Researcher: The target is a thioredoxin family protein from Enterococcus.

Target sequence: MKNFEDQKQPVEISEKESRVIVFYRDDCPDCQKVFPFLYARNLVFNDLLFVNMNSESNRKYIDQYSLESVPTFVSKGDFYSGISLEKIYSLIQQED

Starting nanobody: EVQLVESGGGLVQPGGSLRLSCAASGRTDGVAVMGWYRQAPGKGRELVAGILTINGDTGYADSVKGRFTISRDNAKNTLYLQMNSLRPEDTAVYYCAFIFFSIRDGDLPRKIYWGQGTLVTVSS

Predicted starting complex, target first:
Amino acid sequence: MKNFEDQKQPVEISEKESRVIVFYRDDCPDCQKVFPFLYARNLVFNDLLFVNMNSESNRKYIDQYSLESVPTFVSKGDFYSGISLEKIYSLIQQED
Amino acid sequence: EVQLVESGGGLVQPGGSLRLSCAASGRTDGVAVMGWYRQAPGKGRELVAGILTINGDTGYADSVKGRFTISRDNAKNTLYLQMNSLRPEDTAVYYCAFIFFSIRDGDLPRKIYWGQGTLVTVSS
Repeated sequence: MKNFEDQKQPVEISEKESRVIVFYRDDCPDCQKVFPFLYARNLVFNDLLFVNMNSESNRKYIDQYSLESVPTFVSKGDFYSGISLEKIYSLIQQED
Repeated sequence: EVQLVESGGGLVQPGGSLRLSCAASGRTDGVAVMGWYRQAPGKGRELVAGILTINGDTGYADSVKGRFTISRDNAKNTLYLQMNSLRPEDTAVYYCAFIFFSIRDGDLPRKIYWGQGTLVTVSS
């Protein structure tokens, strides 16, 4: 089995992006722990933007977002690196 | 192995209401999303409404927000779609779907069980 259909495609993050940005890698065990939940969430709410860091074109975001680990979640000035579903949910459901 | 049986479709005038039901049988433990999809003639199948089972959160397509309500009865293993203020563009075959995601299987990220579909026609 090769990589997914959604593998290393370039992603352009809009200045006005309203979705929670999820930086991840294919060979990331921590990412795999939360991905089934994230995919299920996004299927229903379409409120996540997945950015695969295996893609060379997406590595520009390492410096832009000061990324040190994956998975990392970014939303409107808020930032979380980790796999706590409580913290991930808090970031996704923050204010209107 | 899950079997889904939809009911409640039919012919209705614009502005009317219908309630769709989806009776599920078989092993439903582990389902991640319970949803209603629809397919209009000449178009692809689109998600109309869904329930994220881990916490009960519900989401809706923009075209149906405020008019449709998804709900479930866990005791009866039944999913519902209440459709109000129906419009001609809501005409479609509506499908119930139960979606599973594998936590340990990265090669097969999901499995979808579909019902047979129920036709909703909105016409004067």

Modeller: All the structures and outcomes here are computed predictions of the interface, and none has been checked by experiment.

Researcher: With the starting nanobody as the parent, the first step makes L52Y and S102R. What do they do?

Modeller: The binder's Leu52, in CDR2, rests against target Ala40, Arg41 and Phe45, while Ser102 in CDR3 has no steady partner. The pair is computed to be strongly unfavorable. No reliable binding pose emerges. Tyrosine may be too bulky for the space leucine fills, though the arginine could share the blame.

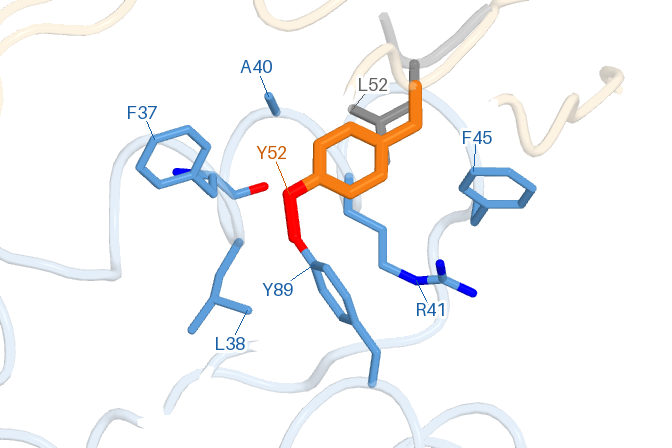
L52Y is shown with the old side chain in gray, the new one in orange, and target residues including Ala40, Arg41 and Phe45 in blue. Throughout, dashed lines are the polar contacts of just the one model drawn; the text follows the consensus of the predictions, so the two can differ.

Researcher: What about D107V, in CDR3?

Modeller: The binder's Asp107 has no lasting contact with the target. The mutation is computed to be neutral, so the parent stays. Valine reaches target Tyr39, but binder Ile103 loses its contact with target Pro36, and the gain and loss may cancel.

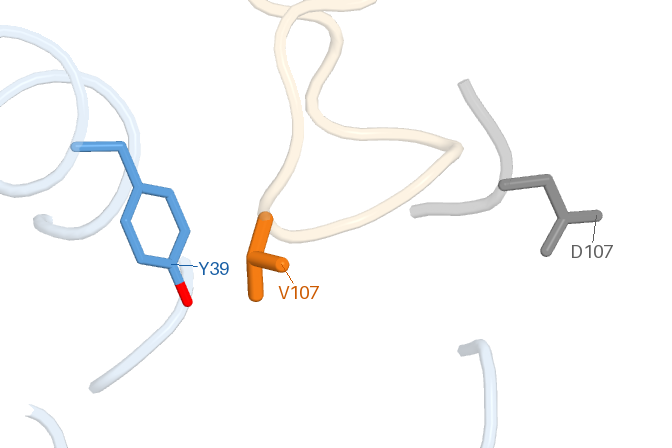
D107V is shown beside target Tyr39, with the old binder laid onto the new pose.

Researcher: And I99Q with F101S, in the same loop?

Modeller: The binder's Ile99 lies against target Leu43, and its Phe101 covers target Pro36, Tyr39, Ala40 and Leu43. Replacing both is expected to hurt badly. The binder can no longer be placed with confidence, probably because polar side chains make poor partners for this largely hydrophobic stretch of helix.

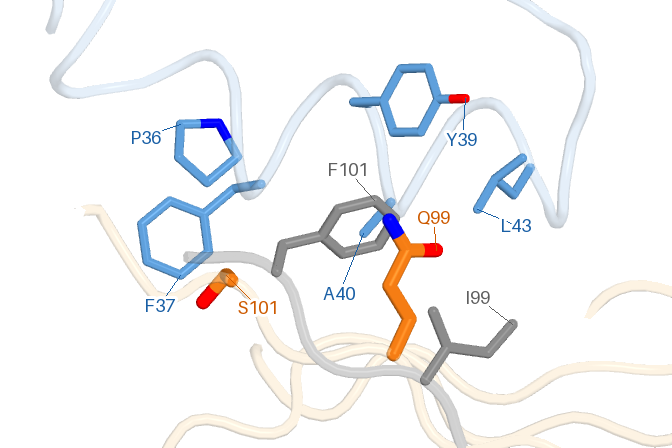
F101S and I99Q are shown with target Pro36, Tyr39, Ala40 and Leu43.

Researcher: What does I99A do alone?

Modeller: It shortens the binder side chain that meets target Leu43. This is computed to be highly unfavorable, with no dependable pose. Alanine is still nonpolar, which suggests that the position needs isoleucine's reach and bulk as well as its hydrophobicity.

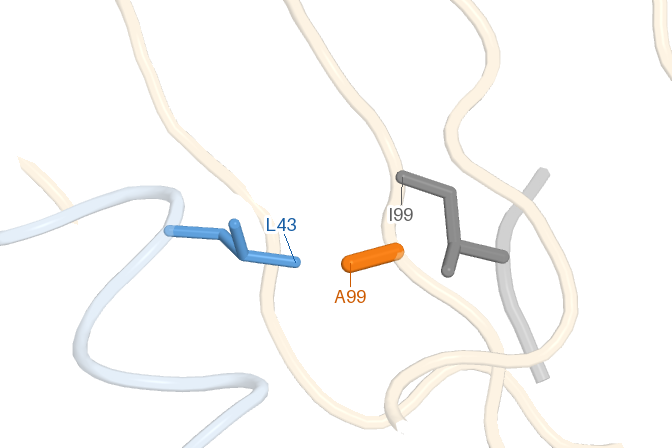
I99A is shown next to target Leu43.

Researcher: How do D107F and R110G fare together?

Modeller: In the binder's CDR3, Asp107 has no steady partner and Arg110 only grazes target Leu43. The step is expected to hurt, and it leaves the pose uncertain. Glycine might loosen the loop, or phenylalanine might fit poorly, but their effects can't be separated.

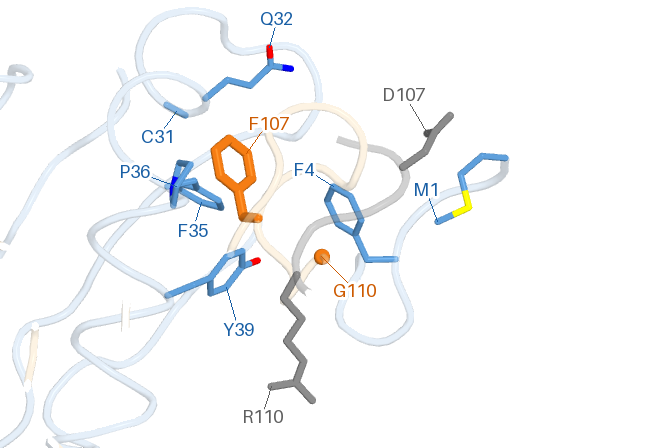
D107F and R110G are shown near target Phe35, Pro36 and Tyr39, with the variant laid onto the parent's pose.

Researcher: What happens with G59S and I103V?

Modeller: Gly59 in CDR2 lightly touches target Val44 and Phe45, and Ile103 in CDR3 sits on target Pro36. Together the mutations are computed to be very unfavorable. No convincing complex is predicted. Serine may crowd a close approach, or the shorter valine may give up useful packing.

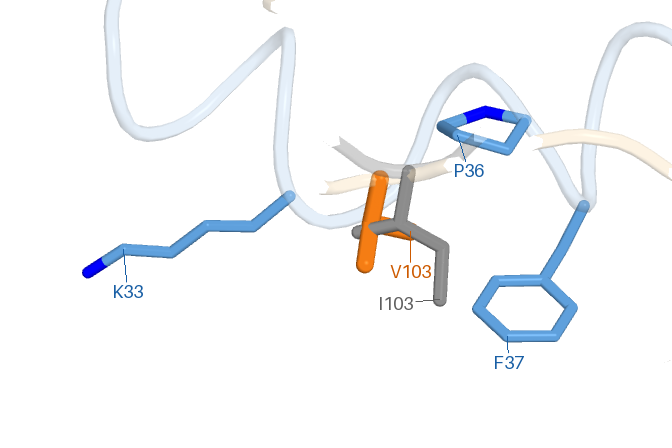
I103V is shown with target Lys33, Pro36 and Phe37.

Researcher: And T58A, in CDR2?

Modeller: The binder's Thr58 brushes target Val44 and Phe45. This mutation is expected to help, and the variant becomes the parent. Alanine keeps only a faint contact with Phe45, so the contacts don't explain the gain. Perhaps a smaller side chain lets its neighbours settle more comfortably.

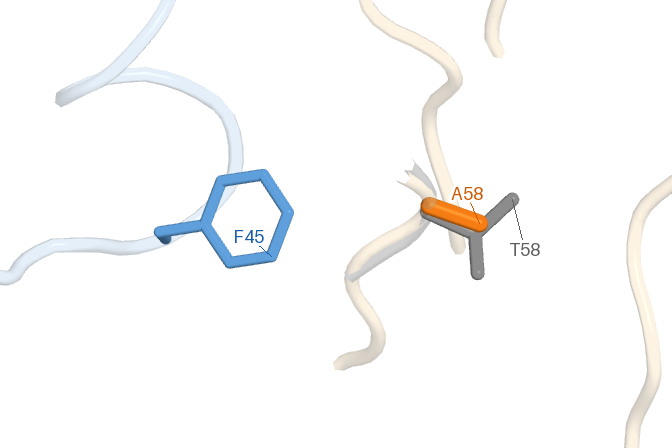
T58A is shown beside target Phe45.

Researcher: From that parent, what do D107R and K111R do?

Modeller: Here the binder's Asp107 just reaches target Asn3, and its Lys111, also in CDR3, has no stable contact. The pair is expected to make little difference and is not kept. Arg107 skims target Glu5 without a steady salt bridge, and Arg111 finds no partner, so both probably sit too far out to matter.

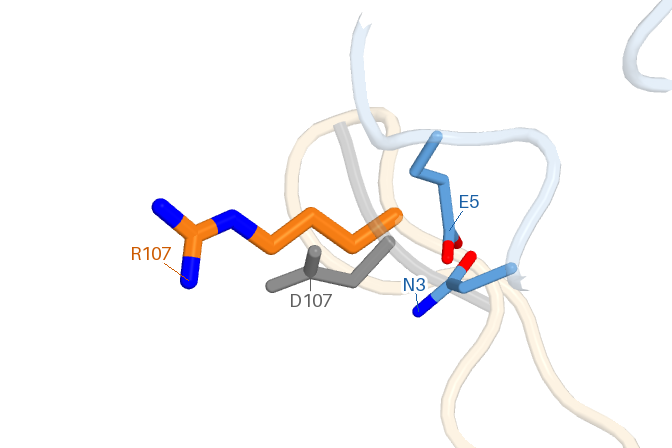
D107R is shown with target Asn3 and Glu5.

Researcher: What about P109V?

Modeller: Pro109 in CDR3 makes only glancing contact with target Met1. Valine is computed to be favorable and joins T58A in the parent. It has no steady target contact itself, but binder Phe101 regains the packing against target Leu43 that it has in the starting design. The benefit seems indirect, possibly because removing proline's backbone constraint lets the loop adjust.

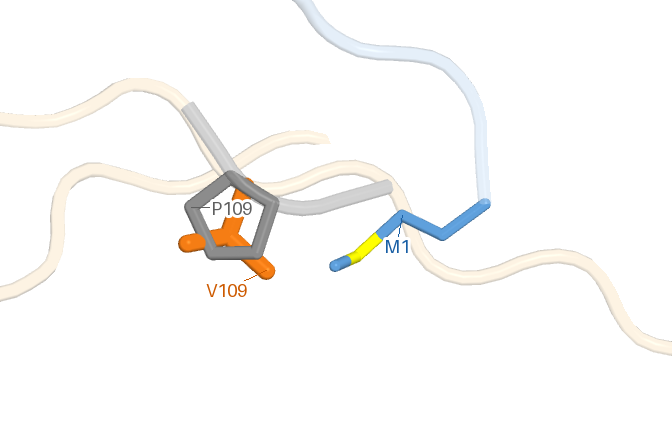
P109V is shown near target Met1.

Researcher: How does G106R fare?

Modeller: The backbone of Gly106, in CDR3, hydrogen bonds to target Gln32. The change is computed to be neutral, and the parent stands. Arginine keeps that bond and adds a salt bridge to target Asp27, but binder Asn55 loses its hydrogen bond and packing with target Tyr89. That loss may offset the new charge pair.

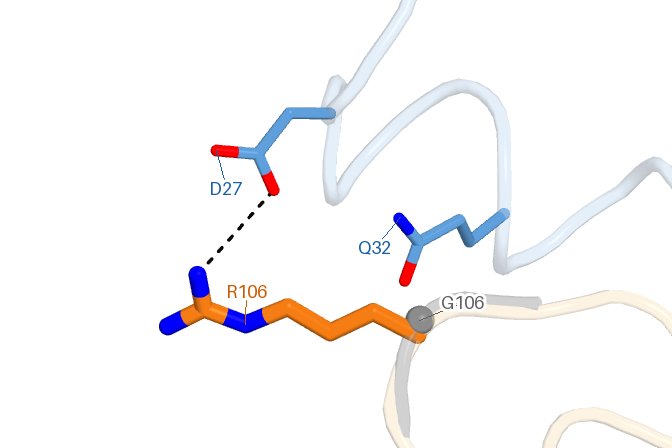
G106R is shown with target Asp27 and Gln32.

Researcher: And A32S with F101Y?

Modeller: Ala32 in CDR1 grazes target Ala40, while binder Phe101 spans target Pro36, Tyr39, Ala40 and Leu43. This step is expected to help, and both mutations pass into the parent. Ser32 still grazes Ala40, and Tyr101 keeps the ring's contacts except Leu43. Each mutation adds a hydroxyl, which might suit a partly exposed site, but the contacts show no clear cause and neither can be credited alone.

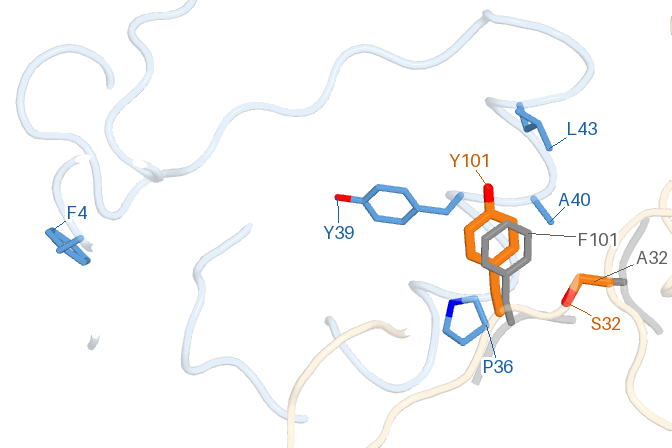
F101Y and A32S are shown with target Pro36, Tyr39, Ala40 and Leu43.

Researcher: What does Y101W do?

Modeller: The binder's Tyr101 lies across target Pro36, Tyr39 and Ala40. Tryptophan is computed to be unfavorable, so tyrosine stays. The larger ring holds those contacts and reaches target Leu43, yet binder Asn55 no longer packs against target Tyr89. The extra bulk may shift the binder enough to cost it contact elsewhere.

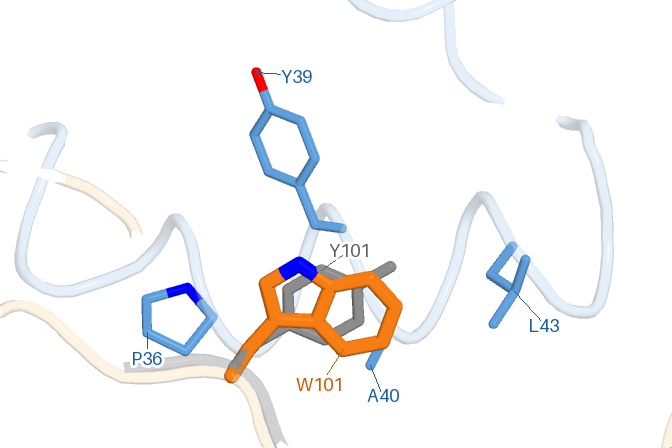
Y101W is shown against target Pro36, Tyr39, Ala40 and Leu43.

Researcher: What about L108N, further along CDR3?

Modeller: In this parent, the binder's Leu108 nestles against target Phe35, Pro36 and Tyr39. The mutation is expected to hurt severely. Asparagine still meets Tyr39 and hydrogen bonds to it, but loses Phe35 and Pro36, and binder Asp57 stops packing against target Tyr89. A hydrogen bond apparently can't repay the loss of leucine's hydrophobic cover.

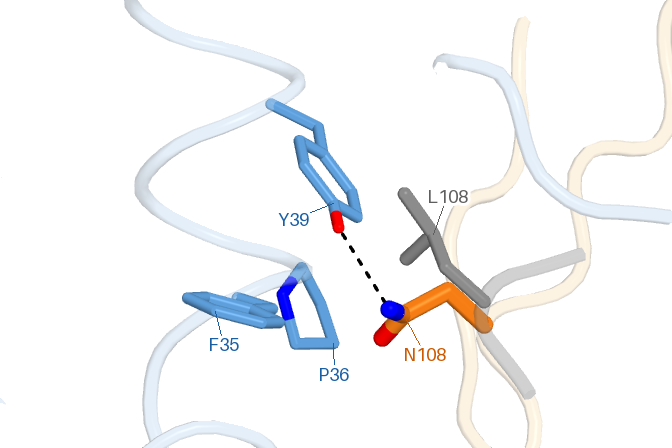
L108N is shown with target Phe35, Pro36 and Tyr39.

Researcher: And G106N?

Modeller: The binder's Gly106 again holds target Gln32 through its backbone. Asparagine is expected neither to help nor to hurt, and is not carried forward. The hydrogen bond persists, as it does with arginine, which suggests that the backbone matters more here than the side chain.

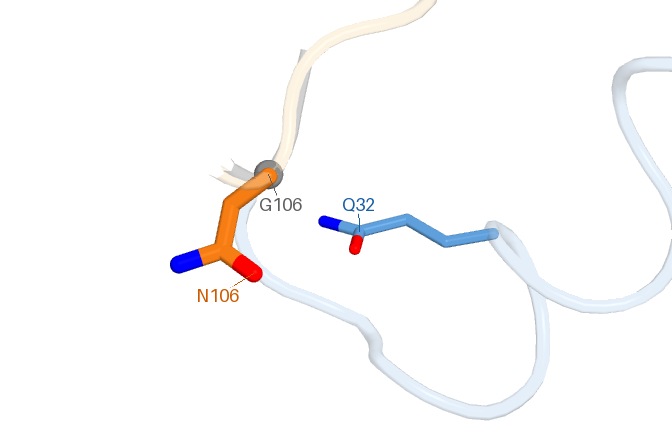
G106N is shown beside target Gln32.

Researcher: What happens with G59L and I99V?

Modeller: The binder's Gly59 skims target Val44 and Phe45, and its Ile99 leans on target Leu43. The combination is computed to be strongly unfavorable, with no trustworthy pose. Leucine may not fit where glycine sits, and valine may fall short of Leu43. Either would agree with earlier steps at these positions.

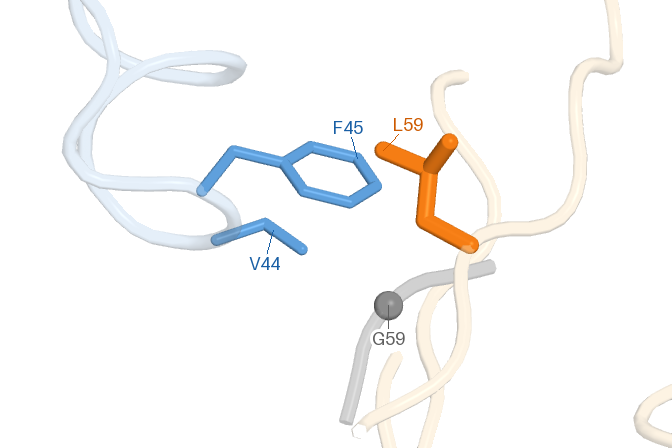
G59L is shown with target Val44 and Phe45.

Researcher: How about G50F and D57S, both in CDR2?

Modeller: The binder's Gly50 lightly contacts target Val44. Its Asp57 forms a salt bridge with target Arg41, rests against Phe45 and Tyr89, and hydrogen bonds to that tyrosine. These mutations are expected to hurt greatly. The binder has no well-defined placement. Serine cannot supply the negative charge, and phenylalanine may clash in glycine's place, so either could be responsible.

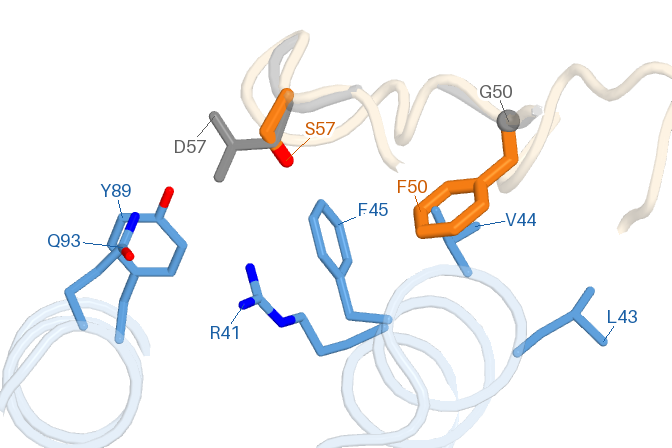
D57S and G50F are shown near target Arg41, Val44, Phe45 and Tyr89, with the variant laid onto the parent's pose.

Researcher: And I99Q with I103M?

Modeller: The binder's Ile99 meets target Leu43, and its Ile103 now lies against target Gln32 and Pro36. The pair is computed to be unfavorable, so the parent stays. Gln99 hardly touches Leu43. Met103 keeps isoleucine's partners and adds target Phe35, but binder Gly106 loses its backbone bond to Gln32. Weaker packing at Leu43 is a plausible cause, though methionine could also disturb the loop.

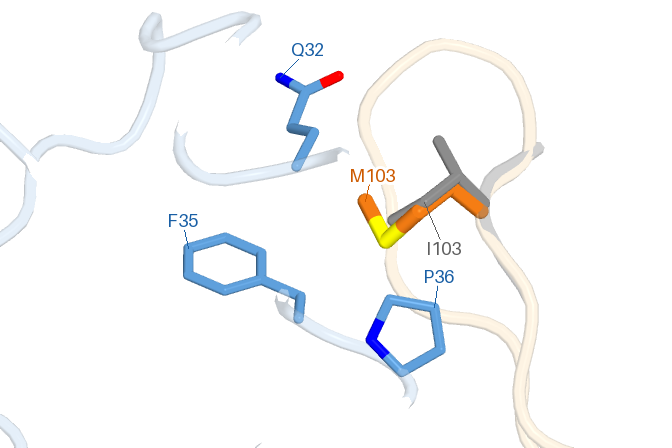
I103M is shown with target Gln32, Phe35 and Pro36.

Researcher: Which design comes out best overall?

Modeller: The parent carrying A32S, T58A, F101Y and P109V. It is computed to be far more favorable than the start, and its interface is predicted with confidence.

Final sequence: EVQLVESGGGLVQPGGSLRLSCAASGRTDGVSVMGWYRQAPGKGRELVAGILTINGDAGYADSVKGRFTISRDNAKNTLYLQMNSLRPEDTAVYYCAFIFYSIRDGDLVRKIYWGQGTLVTVSS

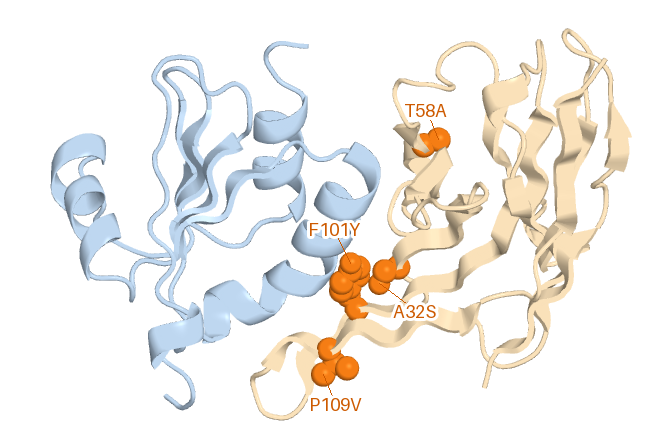
The whole final complex is shown with the target in pale blue, the binder in pale orange, and side chains that differ from the start as orange spheres.

Researcher: What does this target want from a binder?

Modeller: The predictions favor closely fitted hydrophobic cover over the target's helical surface from Phe35 to Phe45. In CDR3, that means isoleucine at 99 against target Leu43, leucine at 108 over target Phe35, Pro36 and Tyr39, and Ile103 beside target Gln32 and Pro36. Binder position 101 suits an aromatic ring, with tyrosine preferred to tryptophan. The binder's Val33, Leu47, Leu52 and Ile54 extend the nonpolar cover.

Polar contacts flank this patch. Binder Asp57 pairs with target Arg41 and hydrogen bonds to Tyr89, which binder Asn55 also touches. The binder's backbone at 106 holds target Gln32, whether the residue is glycine, arginine or asparagine.

The predictions argue against shrinking binder Ile99 or making Leu108 polar. Less certainly, because the mutations come in pairs, they also discourage replacing its Asp57 or enlarging Gly50, Leu52 or Gly59. An added contact offers little when another is lost elsewhere. They favor preserving the hydrophobic core and making modest changes beside it, such as alanine at binder position 58 and valine at 109.